User: The target is an EVE domain-containing protein from a Nitrososphaeria archaeon.

Target sequence: MQLGEDVYWILVVKDHRTTTKQLIPAINILNNRVKYGFWSINSKNPYRRKISPRDLGIFLATGRDSRVFAGECTITSEPVPLDLAHKKLLEGYPSTLSDYYFTIDGKLWEKPKEAEKVAAQLSFIKNKQRWYAYFQGTLKPISQTDYEIIKNY

Starting minibinder: MDISERLVDLLAWFQELEDETQDKIDKNDIEELKKLEILLKTLKIVAENYIEYISAQPPDPEQEQLIIGAKARIEEVKEYIEEIEEIVNQ

This is the structural model for those sequences.
Amino acid sequence: MQLGEDVYWILVVKDHRTTTKQLIPAINILNNRVKYGFWSINSKNPYRRKISPRDLGIFLATGRDSRVFAGECTITSEPVPLDLAHKKLLEGYPSTLSDYYFTIDGKLWEKPKEAEKVAAQLSFIKNKQRWYAYFQGTLKPISQTDYEIIKNY
Amino acid sequence: MDISERLVDLLAWFQELEDETQDKIDKNDIEELKKLEILLKTLKIVAENYIEYISAQPPDPEQEQLIIGAKARIEEVKEYIEEIEEIVNQ
Repeated sequence: MQLGEDVYWILVVKDHRTTTKQLIPAINILNNRVKYGFWSINSKNPYRRKISPRDLGIFLATGRDSRVFAGECTITSEPVPLDLAHKKLLEGYPSTLSDYYFTIDGKLWEKPKEAEKVAAQLSFIKNKQRWYAYFQGTLKPISQTDYEIIKNY
Repeated sequence: MDISERLVDLLAWFQELEDETQDKIDKNDIEELKKLEILLKTLKIVAENYIEYISAQPPDPEQEQLIIGAKARIEEVKEYIEEIEEIVNQ
């Protein structure tokens, strides 16, 4: 374990349809993840081996009608295969193909932050008009500086 | 404009096409979904070609993150293509 080193993540959730074609808004999926303290990922995600307990996260909820940074978390486990309990939770609150999960201790902010306005200040976004292109997939590592920009916005 | 910038533009375009696909699914618009399927398949190949080109370049941490995100988006695009195929064929 590396003492004093933190890794910082953006955890991204999008609107998603259930198998019965019901569109579940990103913020509702995020509420479910925070309530039950977990995040799902694909086992082929190259970040799966880089997720560690004590890593810090910020949630981005993005959908057709709303795109906000909506909260924060501490990651509390390494990723492991989905069990039956978490598979059942995903049935009502789905995500893109997932077969692993890790645990989180998260909270939603009382005032979500408009992602476009925040993104204008982030160093890794070279094309500000296309800011949403830089948040593809469910996980993105960020610098401590950019983490603090989002958190303190 | 270099290939990394072209990939960023294409990823942004996928976001717009996702919104349009969701709208056409809601309306059960079979003919527009068939057109969207063809377009998504074509652009997926273009994105894969850009990823291959960038991956052949000397390692660059920012480009590596762009590639990881682009591959994740391509998996989402594959899901949309499969969903469209289920609707238009079944």

Advisor: All structures and binding effects here are computed, not measured.

User: The first trial changes the binder's glutamate 18 to serine, isoleucine 25 to arginine and glutamate 76 to tyrosine. Should I worry about binding?

Advisor: Yes, it is predicted to worsen greatly. Both glutamates lose salt bridges to the target's Lys14, Arg25 brings positive charge beside the target's Arg17 and Lys21, and the binder shifts. Each change plausibly suits this basic surface poorly. The starting design remains the incumbent.

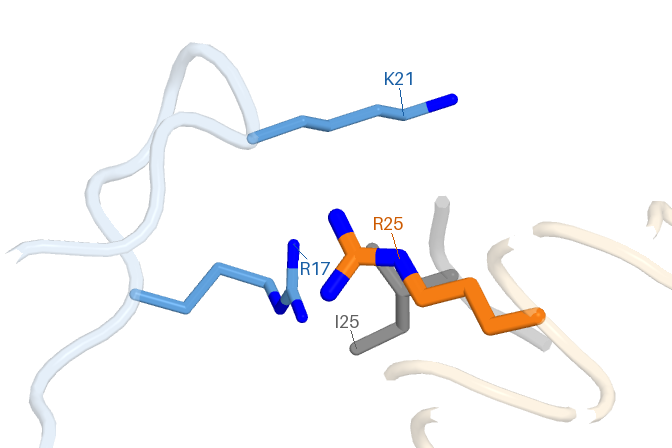
Isoleucine 25 to arginine, with the old side chain gray, the new one orange and the target's Arg17 and Lys21 blue. The close-ups each come from a single predicted structure, whose polar contacts are dashed; some don't hold up in repeat predictions, and the text doesn't count them.

User: What affinity change is expected from aspartate 26 to glycine, glutamine 65 to phenylalanine and arginine 73 to lysine?

Advisor: None to speak of is predicted, so the incumbent stays. Gly26 gives up a salt bridge to the target's Arg17. Phe65 trades a hydrogen bond for packing against the target's Phe124, Tyr134 and Lys140, while Lys73 keeps arginine's contacts. Gains and losses may cancel.

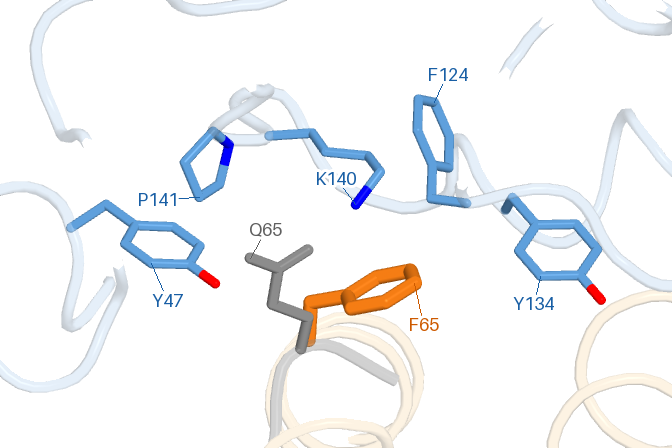
Glutamine 65 to phenylalanine, with the target's Tyr47, Phe124, Tyr134, Lys140 and Pro141.

User: Suppose we change aspartate 19 to phenylalanine. What happens?

Advisor: Binding would likely improve, making this the incumbent. On the binder's first helix, Asp19 touches the target's Arg64 and forms a salt bridge with Arg67. Phe19 lies against both, plus Gly63. Aromatic rings pack well on arginine, which may outweigh the lost charge pair.

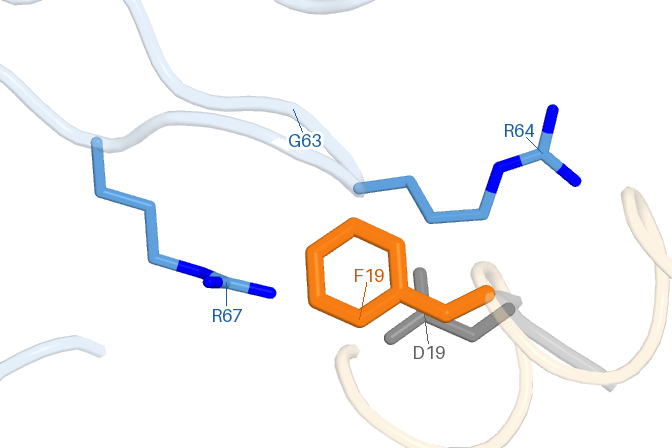
Aspartate 19 to phenylalanine, with the target's Gly63, Arg64 and Arg67.

User: Is it true that leucine 11 to tyrosine leaves binding unaffected?

Advisor: No, predicted binding drops sharply, and the incumbent stands. Like leucine, Tyr11 rests on the target's Ala133 and Gln136, but farther along the helix, contacts with the target's Tyr132, Arg67 and Arg17 disappear. The larger ring may keep the helix from seating properly.

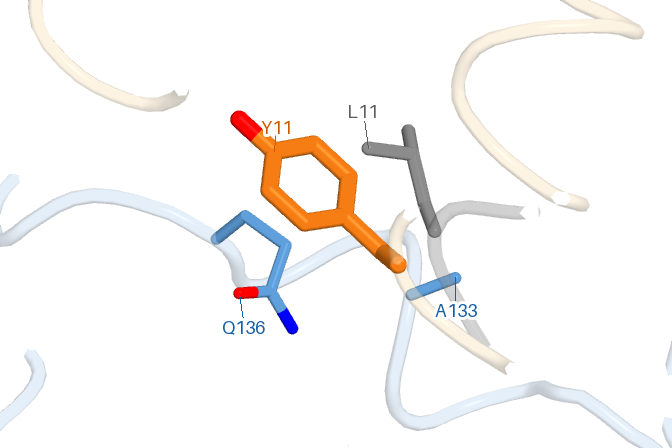
Leucine 11 to tyrosine, with the target's Ala133 and Gln136.

User: Could alanine 72 to glycine with glutamate 79 to tyrosine wreck binding?

Advisor: Yes, it is predicted to be far weaker, so neither is kept. Tyr79 loses glutamate's hydrogen bond to the target's Leu97 backbone and only grazes its His16 and Arg17. Gly72 loses a faint contact with the target's Gly137 and may loosen the third helix.

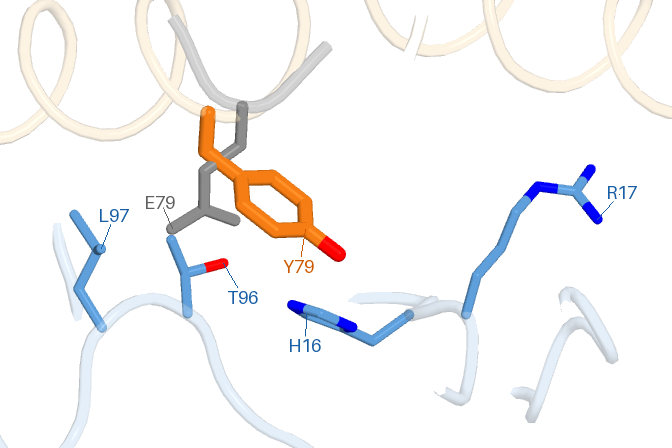
Glutamate 79 to tyrosine, with the target's His16, Arg17, Thr96 and Leu97.

User: What is the expected affinity change for glutamate 18 to tyrosine?

Advisor: Essentially none is expected, and the incumbent stays. The salt bridge to the target's Lys14 goes, but Tyr18 packs against that lysine and hydrogen-bonds to the target's Asp15 backbone, apparently an even exchange.

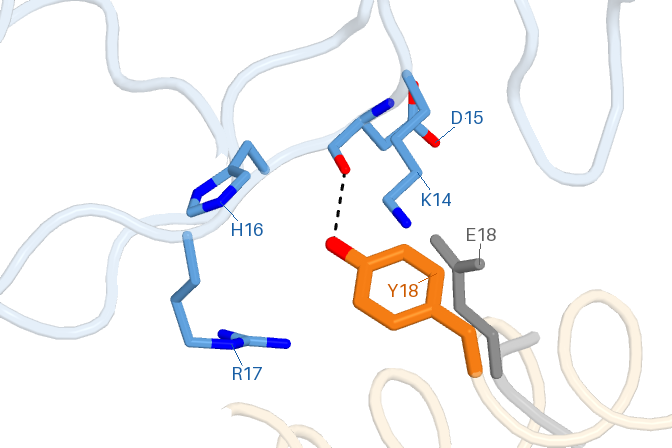
Glutamate 18 to tyrosine, with the target's Lys14, Asp15, His16 and Arg17.

User: Suppose we introduce aspartate 26 to glutamate, isoleucine 68 to threonine and glutamate 86 to glutamine?

Advisor: Binding would probably weaken, so the incumbent holds. Glu26 switches its salt bridge from the target's Arg17 to Arg64, and Gln86 loses one with the target's Lys21. Thr68 still meets the target's Pro46 and Tyr47, though with less nonpolar surface. No single culprit can be identified.

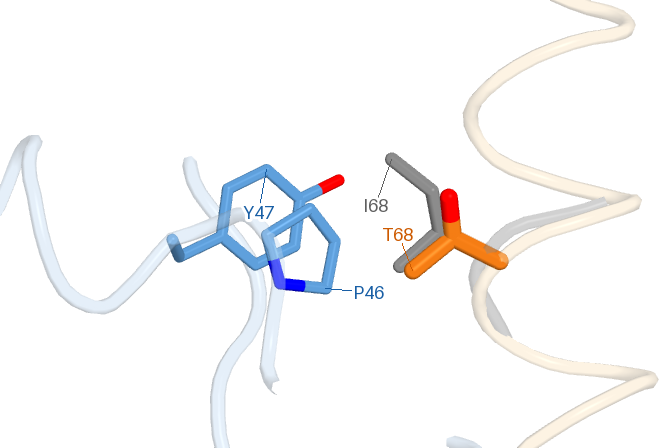
Isoleucine 68 to threonine, with the target's Pro46 and Tyr47.

User: Would binding be unaffected by glutamate 18 to glutamine, glycine 69 to leucine and glutamate 76 to phenylalanine?

Advisor: No, it is predicted to fall steeply, and all are dropped. The model cannot place this binder reliably, so its contacts are unknown. The mutations remove charges paired with the target's Lys14 and a hydrogen bond to Thr96, and Leu69 might crowd the target's Gln136.

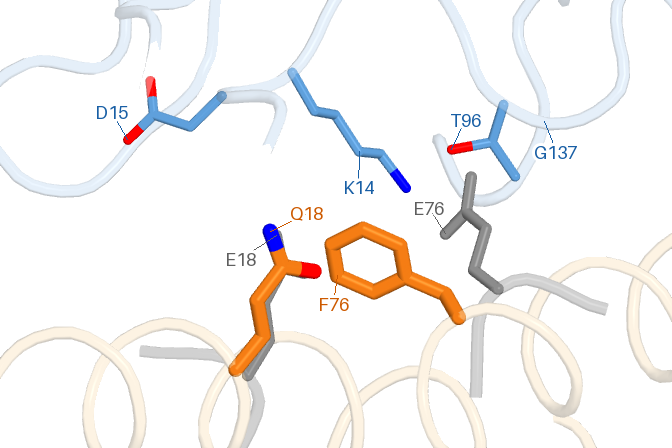
Glutamate 76 to phenylalanine and glutamate 18 to glutamine, with the target's Lys14, Asp15, Thr96 and Gly137.

User: I'm worried valine 46 to glutamate might hurt binding. Should I be?

Advisor: No, the prediction hardly moves, and the incumbent remains. This position, on the binder's second helix, makes no lasting target contact with either side chain.

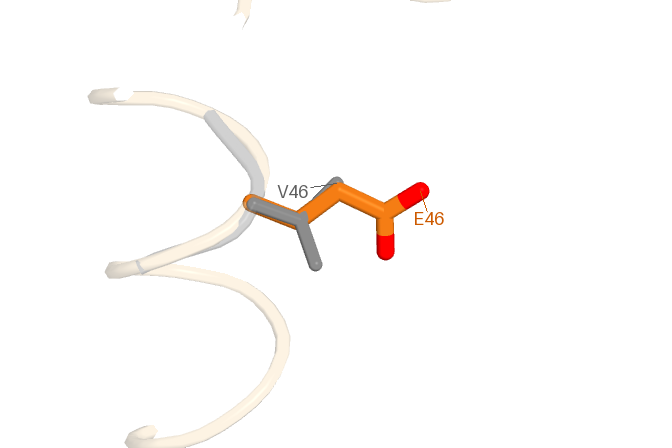
Valine 46 to glutamate, with no target residue close enough to draw.

User: How is affinity expected to change with glutamate 86 to asparagine?

Advisor: Hardly at all in the model, so the incumbent stays. Asn86 loses the salt bridge to the target's Lys21, suggesting that this pairing near the binder's end contributes little.

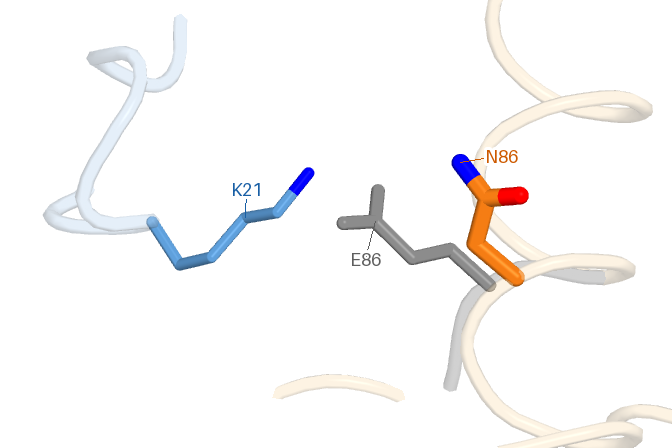
Glutamate 86 to asparagine, with the target's Lys21.

User: What would happen with glutamate 18 to glycine and glutamate 79 to proline?

Advisor: Binding would probably weaken greatly, so both are discarded. The salt bridge to the target's Lys14 and the hydrogen bond to its Leu97 backbone vanish, and the binder shifts. Glycine and proline also tend to destabilize helices, which may contribute.

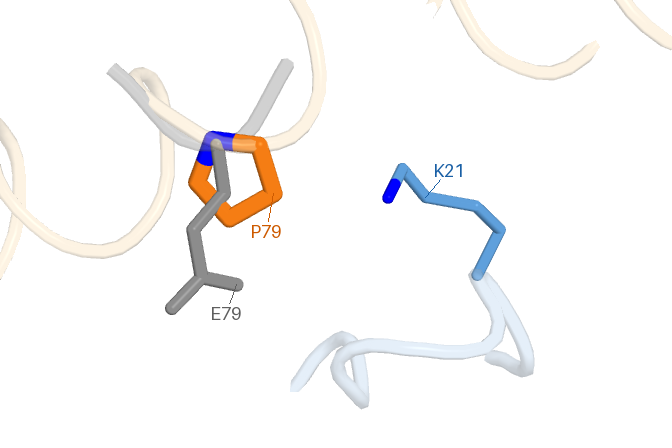
Glutamate 79 to proline, with the old binder laid onto the new pose and the target's Lys21 drawn.

User: Is it true that glutamine 15 to aspartate with glutamate 75 to methionine leaves binding alone?

Advisor: Yes, predicted binding is essentially unaffected, and the incumbent stands. The binder's Asp15 keeps packing on the target's Tyr132 and adds salt bridges to Lys14 and Arg67. Met75 reaches the target's Asn42, where glutamate had no stable contact. These additions don't explain the flat result.

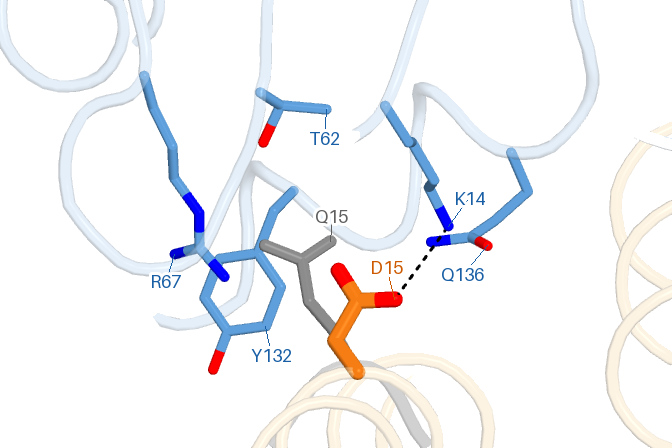
Glutamine 15 to aspartate, with the target's Lys14, Thr62, Arg67, Tyr132 and Gln136.

User: Should I worry about leucine 11 to asparagine with glutamate 75 to methionine?

Advisor: No, predicted binding improves, and both join the incumbent. Asn11 keeps leucine's contacts with the target's Ala133 and Gln136, while Met75 now packs against its Leu97, although the binder's Glu79 loses its hydrogen bond there. A compact residue at 11 and nonpolar contact at 75 may both help, but neither is tested alone.

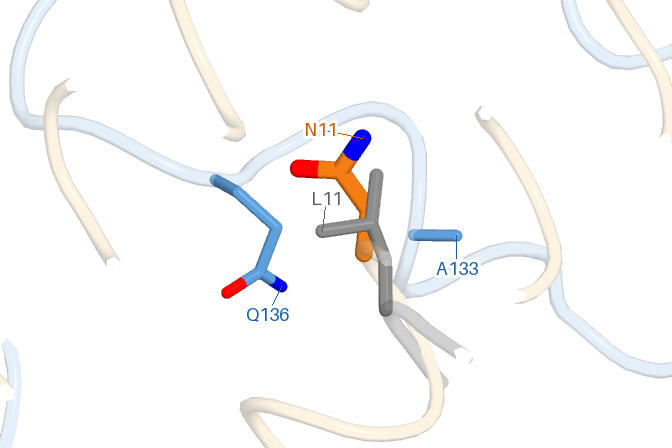
Leucine 11 to asparagine, with the target's Ala133 and Gln136.

User: What affinity change is expected from glutamine 15 to aspartate, glutamate 18 to tyrosine and valine 46 to glutamate?

Advisor: An increase is predicted, giving a new incumbent. The binder's Asp15 adds a salt bridge to the target's Arg67 while holding Tyr132 and Gln136. Tyr18 again trades its salt bridge for packing on the target's Lys14 and a backbone hydrogen bond, and Glu46 makes no steady contact. The binder's Phe19 also gains packing. Each mutation appeared in a neutral trial earlier, so the combination or the changed background may matter.

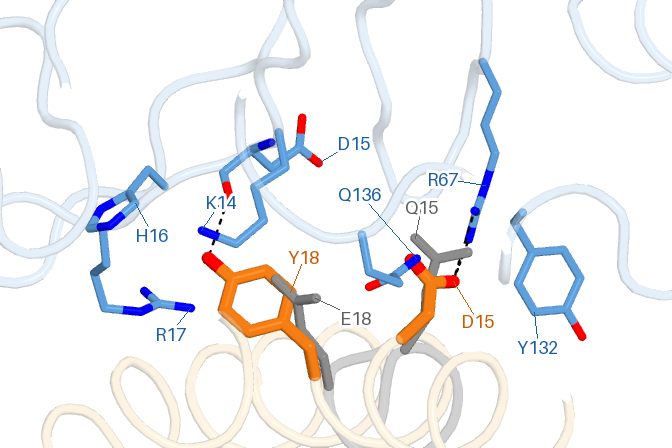
Glutamine 15 to aspartate and glutamate 18 to tyrosine, with the target's Lys14, Asp15, His16, Arg17, Arg67, Tyr132 and Gln136.

User: Suppose we change glutamate 79 to lysine?

Advisor: Binding would probably weaken greatly, with no reliable pose, so the incumbent stays. Glu79 only brushes the target's His16, Thr96 and Leu97, so lost contacts explain little. Its negative charge, also absent in the tyrosine and proline variants, may complement the basic surface.

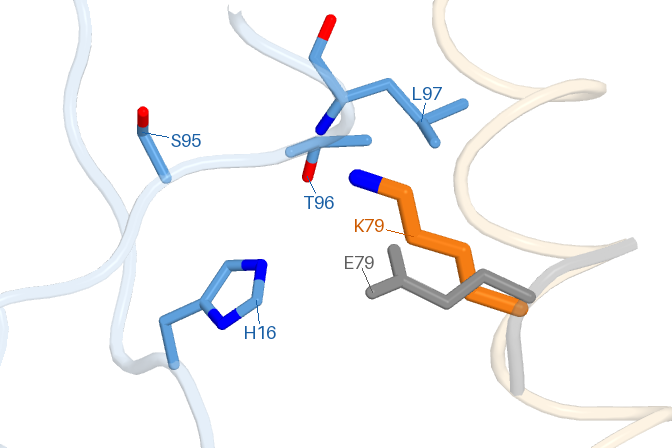
Glutamate 79 to lysine, laid onto the earlier design's pose, with the target's His16, Ser95, Thr96 and Leu97.

User: Which design is best overall, and what does this target want?

Advisor: The best carries Asn11, Asp15, Tyr18, Phe19, Glu46 and Met75. It has a confidently modelled interface and is predicted to bind far better than the start.

Final sequence: MDISERLVDLNAWFDELYFETQDKIDKNDIEELKKLEILLKTLKIEAENYIEYISAQPPDPEQEQLIIGAKARIMEVKEYIEEIEEIVNQ

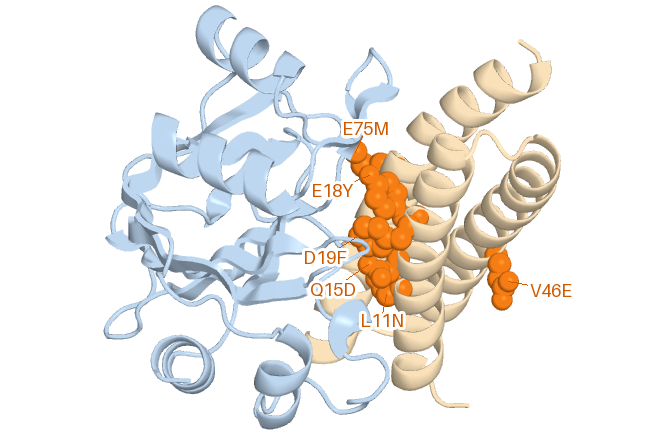
The final complex, with the target pale blue, the binder pale orange and side chains that differ from the start as orange spheres.

The predictions favor an acidic binder with well-placed packing groups on its first and third helices. The clearest gain is Phe19 against the target's Gly63, Arg64 and Arg67. In combination, they also favor a compact residue at binder position 11, aspartate at 15 near the target's Arg67, tyrosine at 18 against its Lys14, and methionine at 75 against its Leu97.

They support keeping the binder's Glu79 and, less directly, Glu76 beside the target's Lys14 and nonpolar Ile68 on its Pro46 and Tyr47. Binder positions 46 and 86 look tolerant. They disfavor tyrosine at 11 and lysine at 79 and, on evidence from combined mutations only, arginine at 25, aromatics at 76, and new glycines or prolines at 18, 72 and 79.